# Side-chain replacements in a nanobody against ThiS

A histidine, flanked by a valine and a phenylalanine at the end of a β-strand, marks the site studied here on ThiS, a small bacterial sulfur carrier in thiamine biosynthesis. The binder was a 125-residue nanobody. All structures and binding effects described here were computed, and none was measured.

Target sequence: MAGSSAGGLPAGPGFATFSAMAATIAIEVNGERREVPAPATVADLLARIGLDPRKVAVERNLEIVPRSTYATTALAAGDRLEIVHFIGGG

Starting nanobody: QVQLVESGGGSVQAGGSLRLSCAASGYTSSIKWYGWFRQAPGKEREGVAALLVRSGRAYYADSVKGRFTVSLDNAKNTVYLQMNSLKPEDTALYYCAAASRPIIYVGDPSSYDYWGQGTQVTVSA

Computed backbone of the complex, before any changes:
Amino acid sequence: MAGSSAGGLPAGPGFATFSAMAATIAIEVNGERREVPAPATVADLLARIGLDPRKVAVERNLEIVPRSTYATTALAAGDRLEIVHFIGGG
Amino acid sequence: QVQLVESGGGSVQAGGSLRLSCAASGYTSSIKWYGWFRQAPGKEREGVAALLVRSGRAYYADSVKGRFTVSLDNAKNTVYLQMNSLKPEDTALYYCAAASRPIIYVGDPSSYDYWGQGTQVTVSA
Repeated sequence: MAGSSAGGLPAGPGFATFSAMAATIAIEVNGERREVPAPATVADLLARIGLDPRKVAVERNLEIVPRSTYATTALAAGDRLEIVHFIGGG
Repeated sequence: QVQLVESGGGSVQAGGSLRLSCAASGYTSSIKWYGWFRQAPGKEREGVAALLVRSGRAYYADSVKGRFTVSLDNAKNTVYLQMNSLKPEDTALYYCAAASRPIIYVGDPSSYDYWGQGTQVTVSA
């Protein structure tokens, strides 16, 4: 740590970029544990899974996440998400 | 390992109501999702509604939202589909399905492991 930023890290590119890639959080998606890179938003998670945000419903910790907020809704360790993609409906 | 039996189908005039039942038996504690699907003659099977057992939260195809309600009586291992304001286009063979694994594509038949034999719903104009 001495002589650099926060734990030999950081910001940059720098030092063991492998350490920065170890920053993940554990969440549940539809009852199944997943580790995702941190920081991440709901939008980032949908993109990682490959889901079209216009075609899903998302609940986080039993509350609806409005679609307009997907890009600004941060995920936290221990979050429980329900993501539902309803194709073929109706 | 899981068996599903639908009942409650029949004929009704447009605007009417029907309630379908799906009795599950066998290793029902493994079920994470129930789904209702339907198939009209000459058409592909399509998702109608789905229910997550853990939360009781229900999800619906746009074409039935506001008219159909799915519910679960967990003590009886029976899922219901209440169908109100029925239209002729709701005429189909209705299937109950169950999945014992986490799924995201809840309206996709390929997500489900177990299927009933279907019950016919006919809605006349």

Residues are numbered sequentially along each chain, not by an antibody scheme. In the starting model, the nanobody's CDR3 formed backbone hydrogen bonds with that histidine, target His85, while CDR2 faced target Glu59 and Glu82. Replacements were always made in the nanobody, and each design was built from and compared with the best so far, called the reference.

## Ile104Leu

Ile104Leu, in CDR3, gave a higher predicted affinity. Isoleucine had touched target Leu51 and His85. Leucine kept these contacts and the backbone hydrogen bond to His85, and also reached target Ile83 and Val84. Its branch lies farther from the backbone, which probably suited this hydrophobic patch. Elsewhere, binder Ser55 gained a hydrogen bond to target Glu59, while binder Ile103 lost one to target Asn30. This design became the reference.

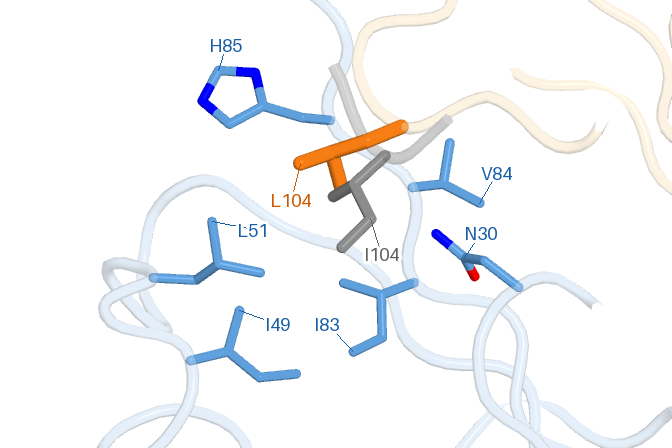
Ile104Leu, with the old side chain in gray, the new one in orange and target residues, including Leu51, Ile83, Val84 and His85, in blue. Only one of the repeated predictions is pictured each time, with dashes for its possible hydrogen bonds; the discussion ignores those that don't recur across predictions.

## Lys32His and Leu52Asn

With Lys32His in CDR1 and Leu52Asn in CDR2, the modelled interface improved greatly. Lysine had made no lasting contact, whereas histidine lay against target Glu82 and hydrogen-bonded to it. Leucine had offered that carboxylate only a nonpolar surface, whereas asparagine hydrogen-bonded to both it and target Glu59. Compact donors appeared to suit these acids, even though binder Arg57 lost its salt bridge to Glu59. The credit could not be divided, and both replacements were carried forward.

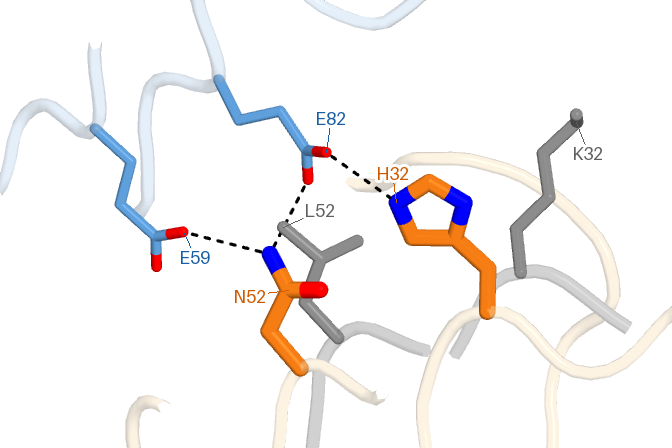
Leu52Asn and Lys32His beside target Glu59 and Glu82.

## Val53Thr

The Val53Thr design ranked better. Neither residue at this CDR2 position touched the target steadily, so the cause was probably indirect. Neighboring binder Arg54 left target Leu62 and no longer lay close to target Arg80, which may have relieved charge repulsion. Threonine joined the reference.

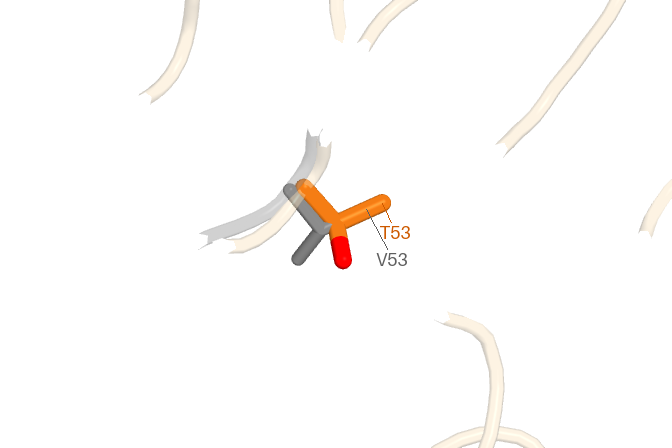
Val53Thr, with no target residue close enough to be drawn.

## Ala50Leu and Arg57Asp

Ala50Leu and Arg57Asp, both in CDR2, were strongly disfavored by the calculation, which found no reliable pose. Alanine had grazed target Ile87, and arginine had rested against target Glu59 and Ile64. Leucine might have crowded the interface, and aspartate might have repelled the glutamate, but this design could not separate those effects. Neither was kept.

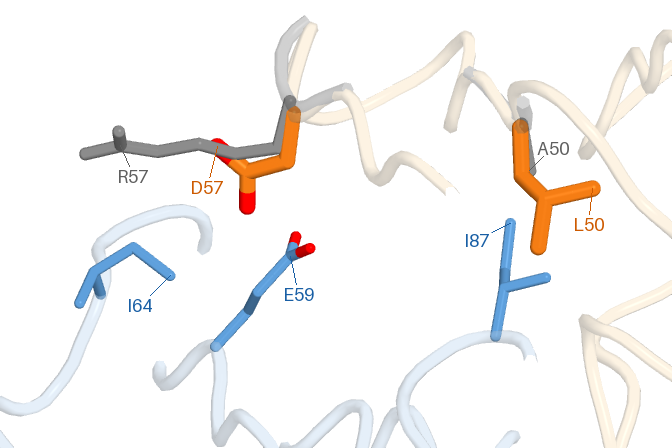
Arg57Asp and Ala50Leu laid onto the earlier design's pose, near target Glu59, Ile64 and Ile87.

## Arg57Tyr and Tyr105Leu

Arg57Tyr with Tyr105Leu left predicted affinity essentially unchanged. Tyrosine retained the arginine's contacts and added target Glu63, while leucine in CDR3 stayed against target His85 and added Ile87. The pose shifted, with binder Ala61 and Val106 exchanging target Ile87 for Phe86. The new contacts brought no net benefit, and the reference stood.

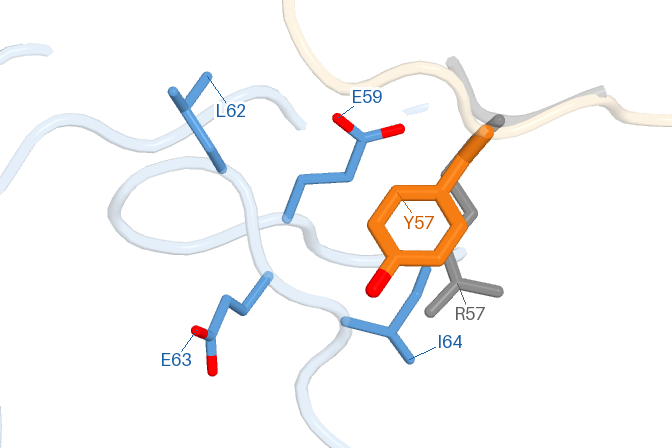
Arg57Tyr among target Glu59, Leu62, Glu63 and Ile64.

## His32Tyr

His32Tyr lowered predicted affinity sharply and was discarded. Like histidine, tyrosine touched target Glu82 and hydrogen-bonded to it, so the local contacts did not explain the loss. The longer side chain may have displaced the binder, since binder Ala61 and Val106 lost contact with target Ile87.

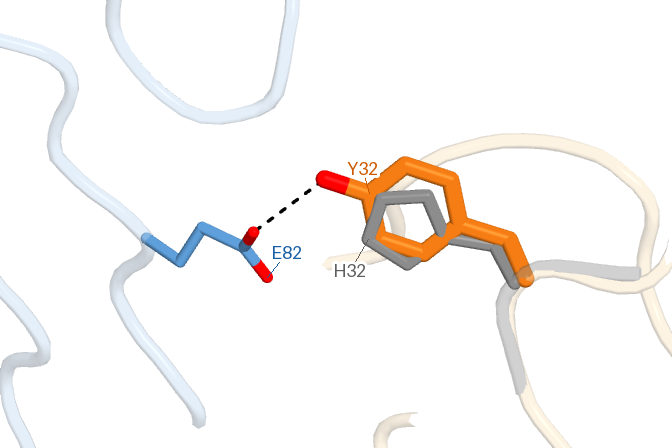
His32Tyr beside target Glu82.

## Tyr59Leu and Leu104Ile

Combining Tyr59Leu in CDR2 with the reversion Leu104Ile produced a design that ranked far worse. Tyrosine had covered target Ala57, Val84 and Phe86 and hydrogen-bonded to target Glu59. Leucine gained target Ile87 but gave up Ala57 and the hydrogen bond. Isoleucine at binder position 104 kept only the backbone bond to target His85. Both positions had lost interactions, and neither replacement was retained.

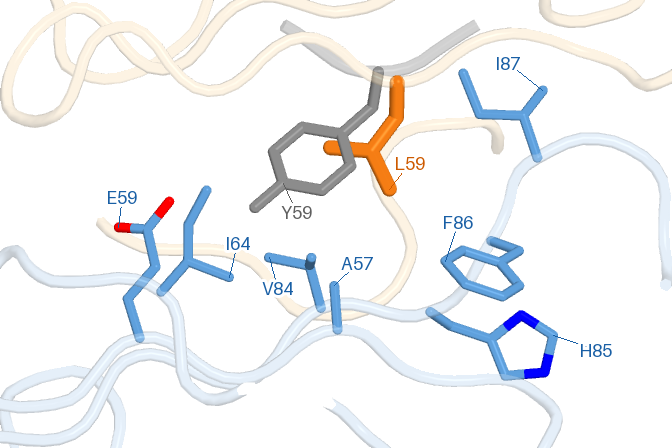
Tyr59Leu with target residues including Ala57, Glu59, Val84, Phe86 and Ile87.

## Asn52Arg

Asn52Arg was disfavored by the calculation. Asparagine had linked target Glu59 and Glu82, whereas arginine formed a salt bridge with Glu82 alone. Binder His32 lost its hold on Glu82, and binder Ser55 its bond to Glu59. Although binder Arg57 regained its salt bridge, the added charge pairing apparently did not repay the disrupted hydrogen-bond network. Asparagine stayed.

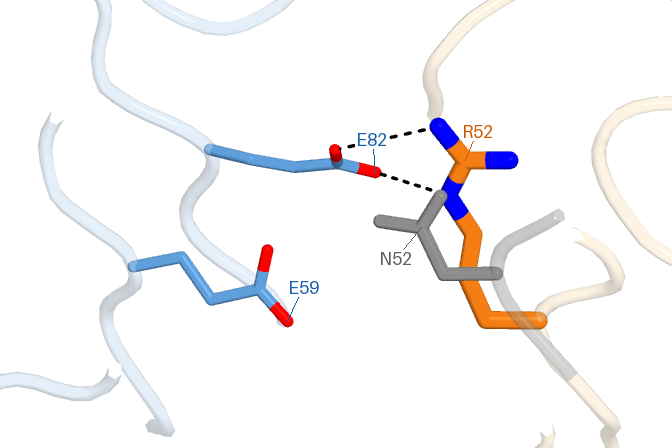
Asn52Arg near target Glu59 and Glu82.

## Ala50Leu

With Ala50Leu alone, the modelled interface deteriorated severely. Where alanine had brushed target Ile87, leucine met Phe86, and the pose moved. Binder Ala61 and Val106 lost target Ile87, and binder Leu104 lost target Leu51. The larger side chain seemed to act as a wedge, and it could have accounted for the earlier result with Arg57Asp. Alanine was retained.

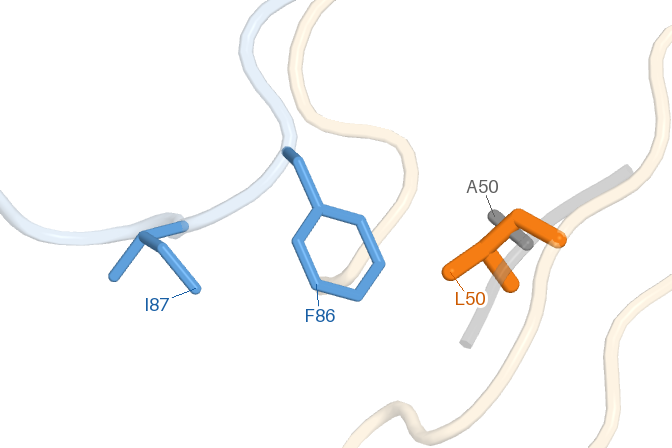
Ala50Leu beside target Phe86 and Ile87.

## Val106Ile

Val106Ile, in CDR3, ranked about level with the reference. Both β-branched side chains contacted target Val84 and Ile87, so the extra carbon found no new partner. Binder Leu104 also lost its packing against target His85. Valine remained.

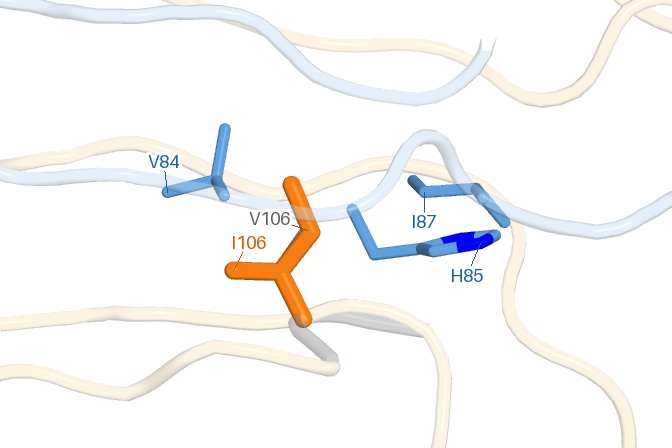
Val106Ile near target Val84, His85 and Ile87, with the old binder laid onto the new pose.

## Asn52Thr and Leu104Phe

For Asn52Thr with Leu104Phe, predicted affinity was much lower. Threonine scarcely reached target Glu82 and made none of the asparagine's hydrogen bonds, and binder His32 and Ser55 lost theirs too. In a shifted pose, phenylalanine reached target Val29, Asn30 and Ile49 but no longer lay against Val84 or His85, although its backbone bond survived. Either replacement could have been responsible, and both were dropped.

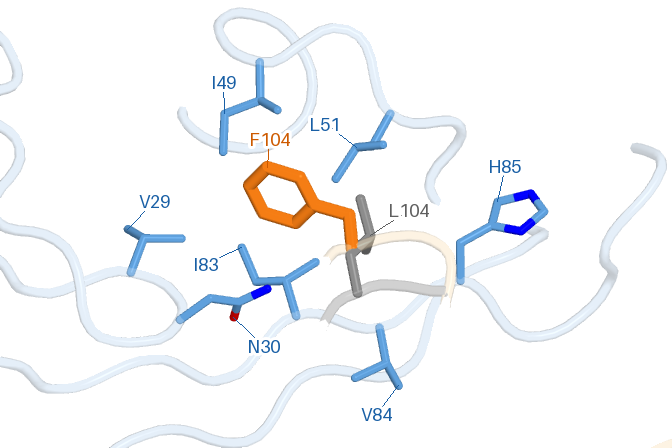
Leu104Phe with target residues including Val29, Asn30, Ile49, Leu51 and Ile83.

## Ala50Glu and Leu104Asn

The Ala50Glu and Leu104Asn design ranked far worse, and its placement on the target was uncertain. Glutamate brought bulk and charge to the position beside target Ile87, while asparagine put a polar amide where leucine had met target Leu51, Ile83 and Val84. Burying such groups without partners is generally costly, so both were plausible causes. The reference was unchanged.

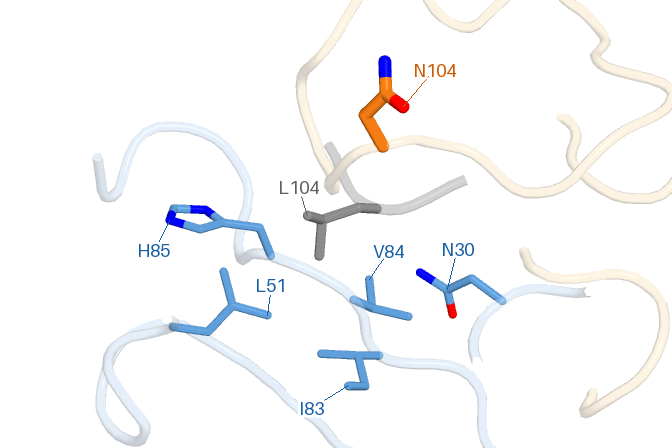
Leu104Asn laid onto the earlier design's pose, near target Leu51, Ile83, Val84 and His85.

## Ser55Asp and Leu104Thr

Ser55Asp in CDR2, together with Leu104Thr, was heavily disfavored, and no dependable complex emerged. Serine had hydrogen-bonded to target Glu59 and touched target Leu62, so aspartate would have set one acid against another. Threonine was probably too short and polar to cover the leucine's hydrophobic patch. Their separate effects were unknown, and neither was carried forward.

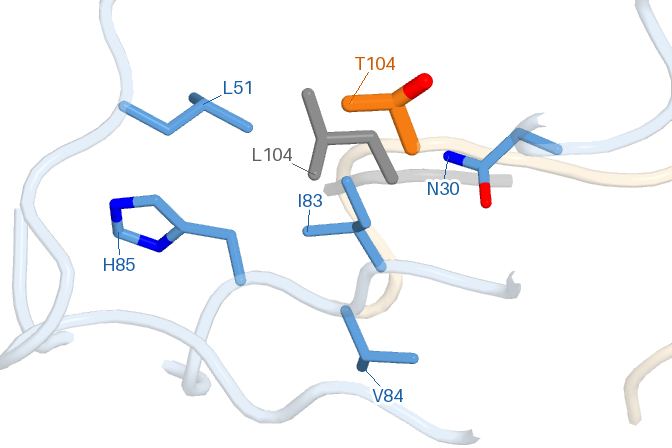
Leu104Thr laid onto the earlier design's pose, near target Asn30, Leu51, Ile83, Val84 and His85.

## Tyr59His

Tyr59His caused the modelled interface to deteriorate markedly. Histidine still touched target Val84 and Phe86 but reached neither target Ala57 nor Glu59. The pose shifted, binder Asn52 lost its bond to Glu59, and binder Leu104 left target Leu51. A smaller polar ring apparently could not span the tyrosine's partners, so tyrosine stayed.

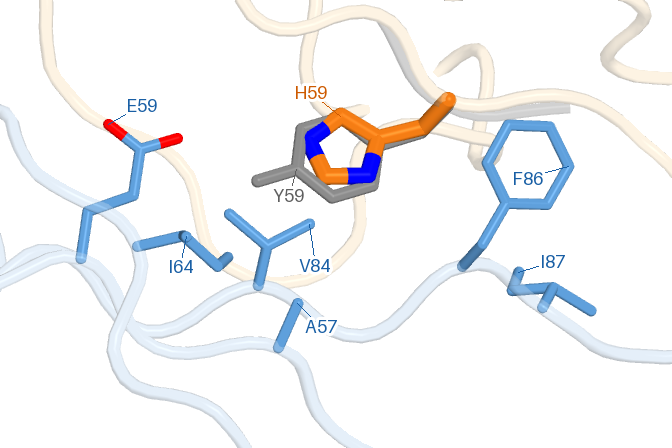
Tyr59His with target residues including Ala57, Glu59, Val84 and Phe86.

## Pro102Arg and Tyr105Leu

Pro102Arg and Tyr105Leu, both in CDR3, gave a lower predicted affinity and were not kept. Proline had touched target Asn30, and arginine extended this contact to Gly31 and Glu82 without forming a salt bridge. Leucine again met target His85 and Ile87. Since Tyr105Leu had appeared in a neutral design, the loss of proline's rigidity was a reasonable suspect, though it was not tested alone.

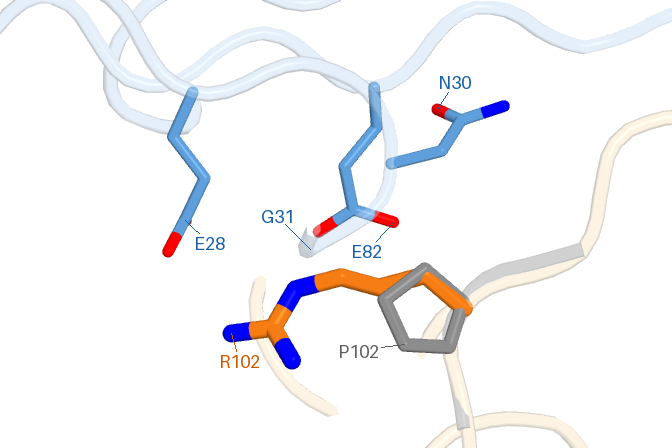
Pro102Arg near target Glu28, Asn30, Gly31 and Glu82.

## Pro102Gly and Tyr105Trp

Pro102Gly paired with Tyr105Trp ranked worse. Glycine kept only a marginal contact with target Asn30, while tryptophan lay against target His85 and added Ile87. The pose shifted, bringing binder Arg54 close to target Arg80 again. A looser loop, the bulkier ring or this repulsion might have contributed. The reference was retained.

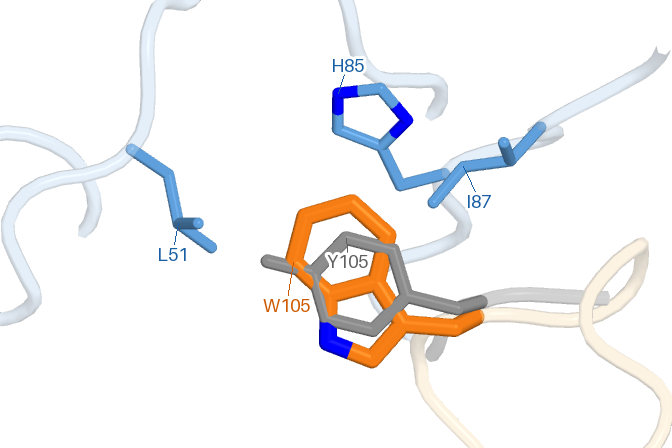
Tyr105Trp beside target Leu51, His85 and Ile87.

## Tyr59Leu

Predicted affinity was lower with Tyr59Leu alone, and it was not adopted. Leucine contacted target Val84, Phe86 and Ile87 but lost target Ala57 and the tyrosine's hydrogen bond to Glu59. Binder Asn52 also lost its bond to that glutamate, suggesting that tyrosine helped organize the polar network. The penalty was smaller than when Leu104Ile accompanied it, which again supported leucine at binder position 104.

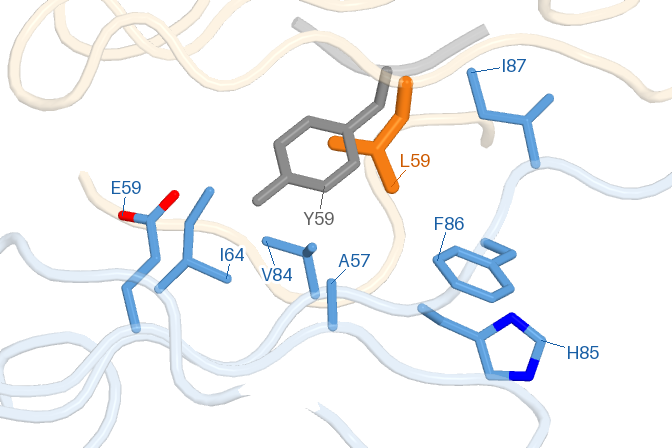
Tyr59Leu among target residues including Ala57, Glu59, Val84, Phe86 and Ile87.

## Arg57Val

Arg57Val made no appreciable difference to the modelled interface. Valine touched target Glu59 and Ile64 just as arginine had. The arginine formed no salt bridge in the reference, which may explain why its charge was dispensable. The reference stood.

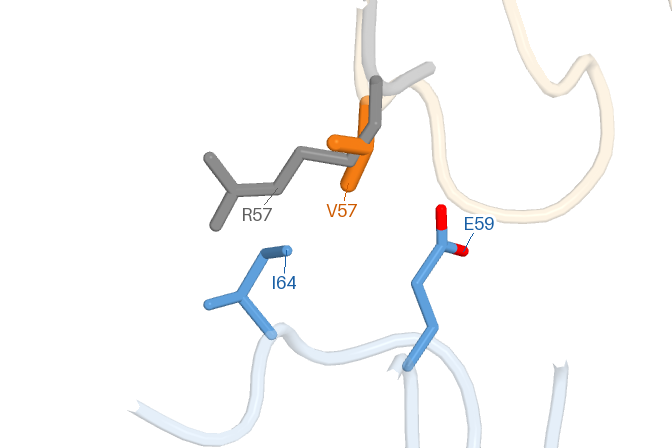
Arg57Val beside target Glu59 and Ile64.

## What ThiS wants from a binder

The best design carried Lys32His, Leu52Asn, Val53Thr and Ile104Leu. It ranked far better than the starting nanobody, and its interface was predicted with confidence.

Final nanobody: QVQLVESGGGSVQAGGSLRLSCAASGYTSSIHWYGWFRQAPGKEREGVAALNTRSGRAYYADSVKGRFTVSLDNAKNTVYLQMNSLKPEDTALYYCAAASRPILYVGDPSSYDYWGQGTQVTVSA

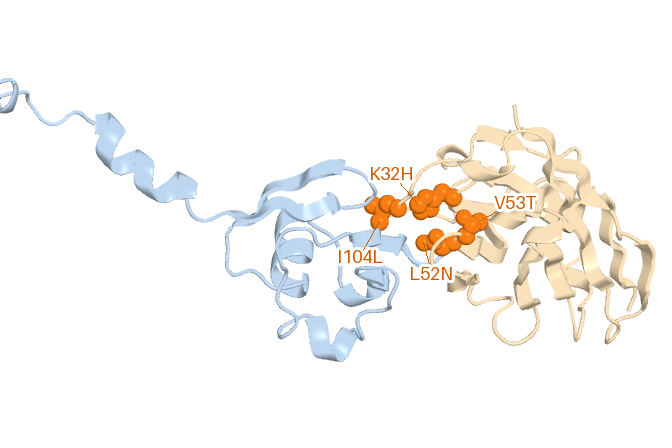
The whole final complex, with the target in pale blue, the binder in pale orange and the side chains that differ from the start as orange spheres.

The predictions favored a binder that served both the hydrophobic and the acidic parts of this site. Binder position 104 did best with leucine, covering target Leu51, Ile83 and Val84 while its backbone bonded to His85. Target Glu59 and Glu82 were best met by compact hydrogen-bond donors, namely binder His32, Asn52 and Ser55. Binder Tyr59 joined the two regions, with its ring against target Val84 and Phe86 and its hydroxyl within reach of Glu59.

Away from direct contact, the calculation preferred a small residue at binder position 50 and threonine over valine at 53, with weaker evidence for keeping Pro102. Binder position 57 tolerated valine and 106 tolerated isoleucine, without gain. The predictions argued against added bulk at binder positions 32, 50 and 52 and against shorter side chains at 59. Less certainly, because they were only tried in pairs, they also disfavored polar residues at 104 and acidic residues facing target Glu59.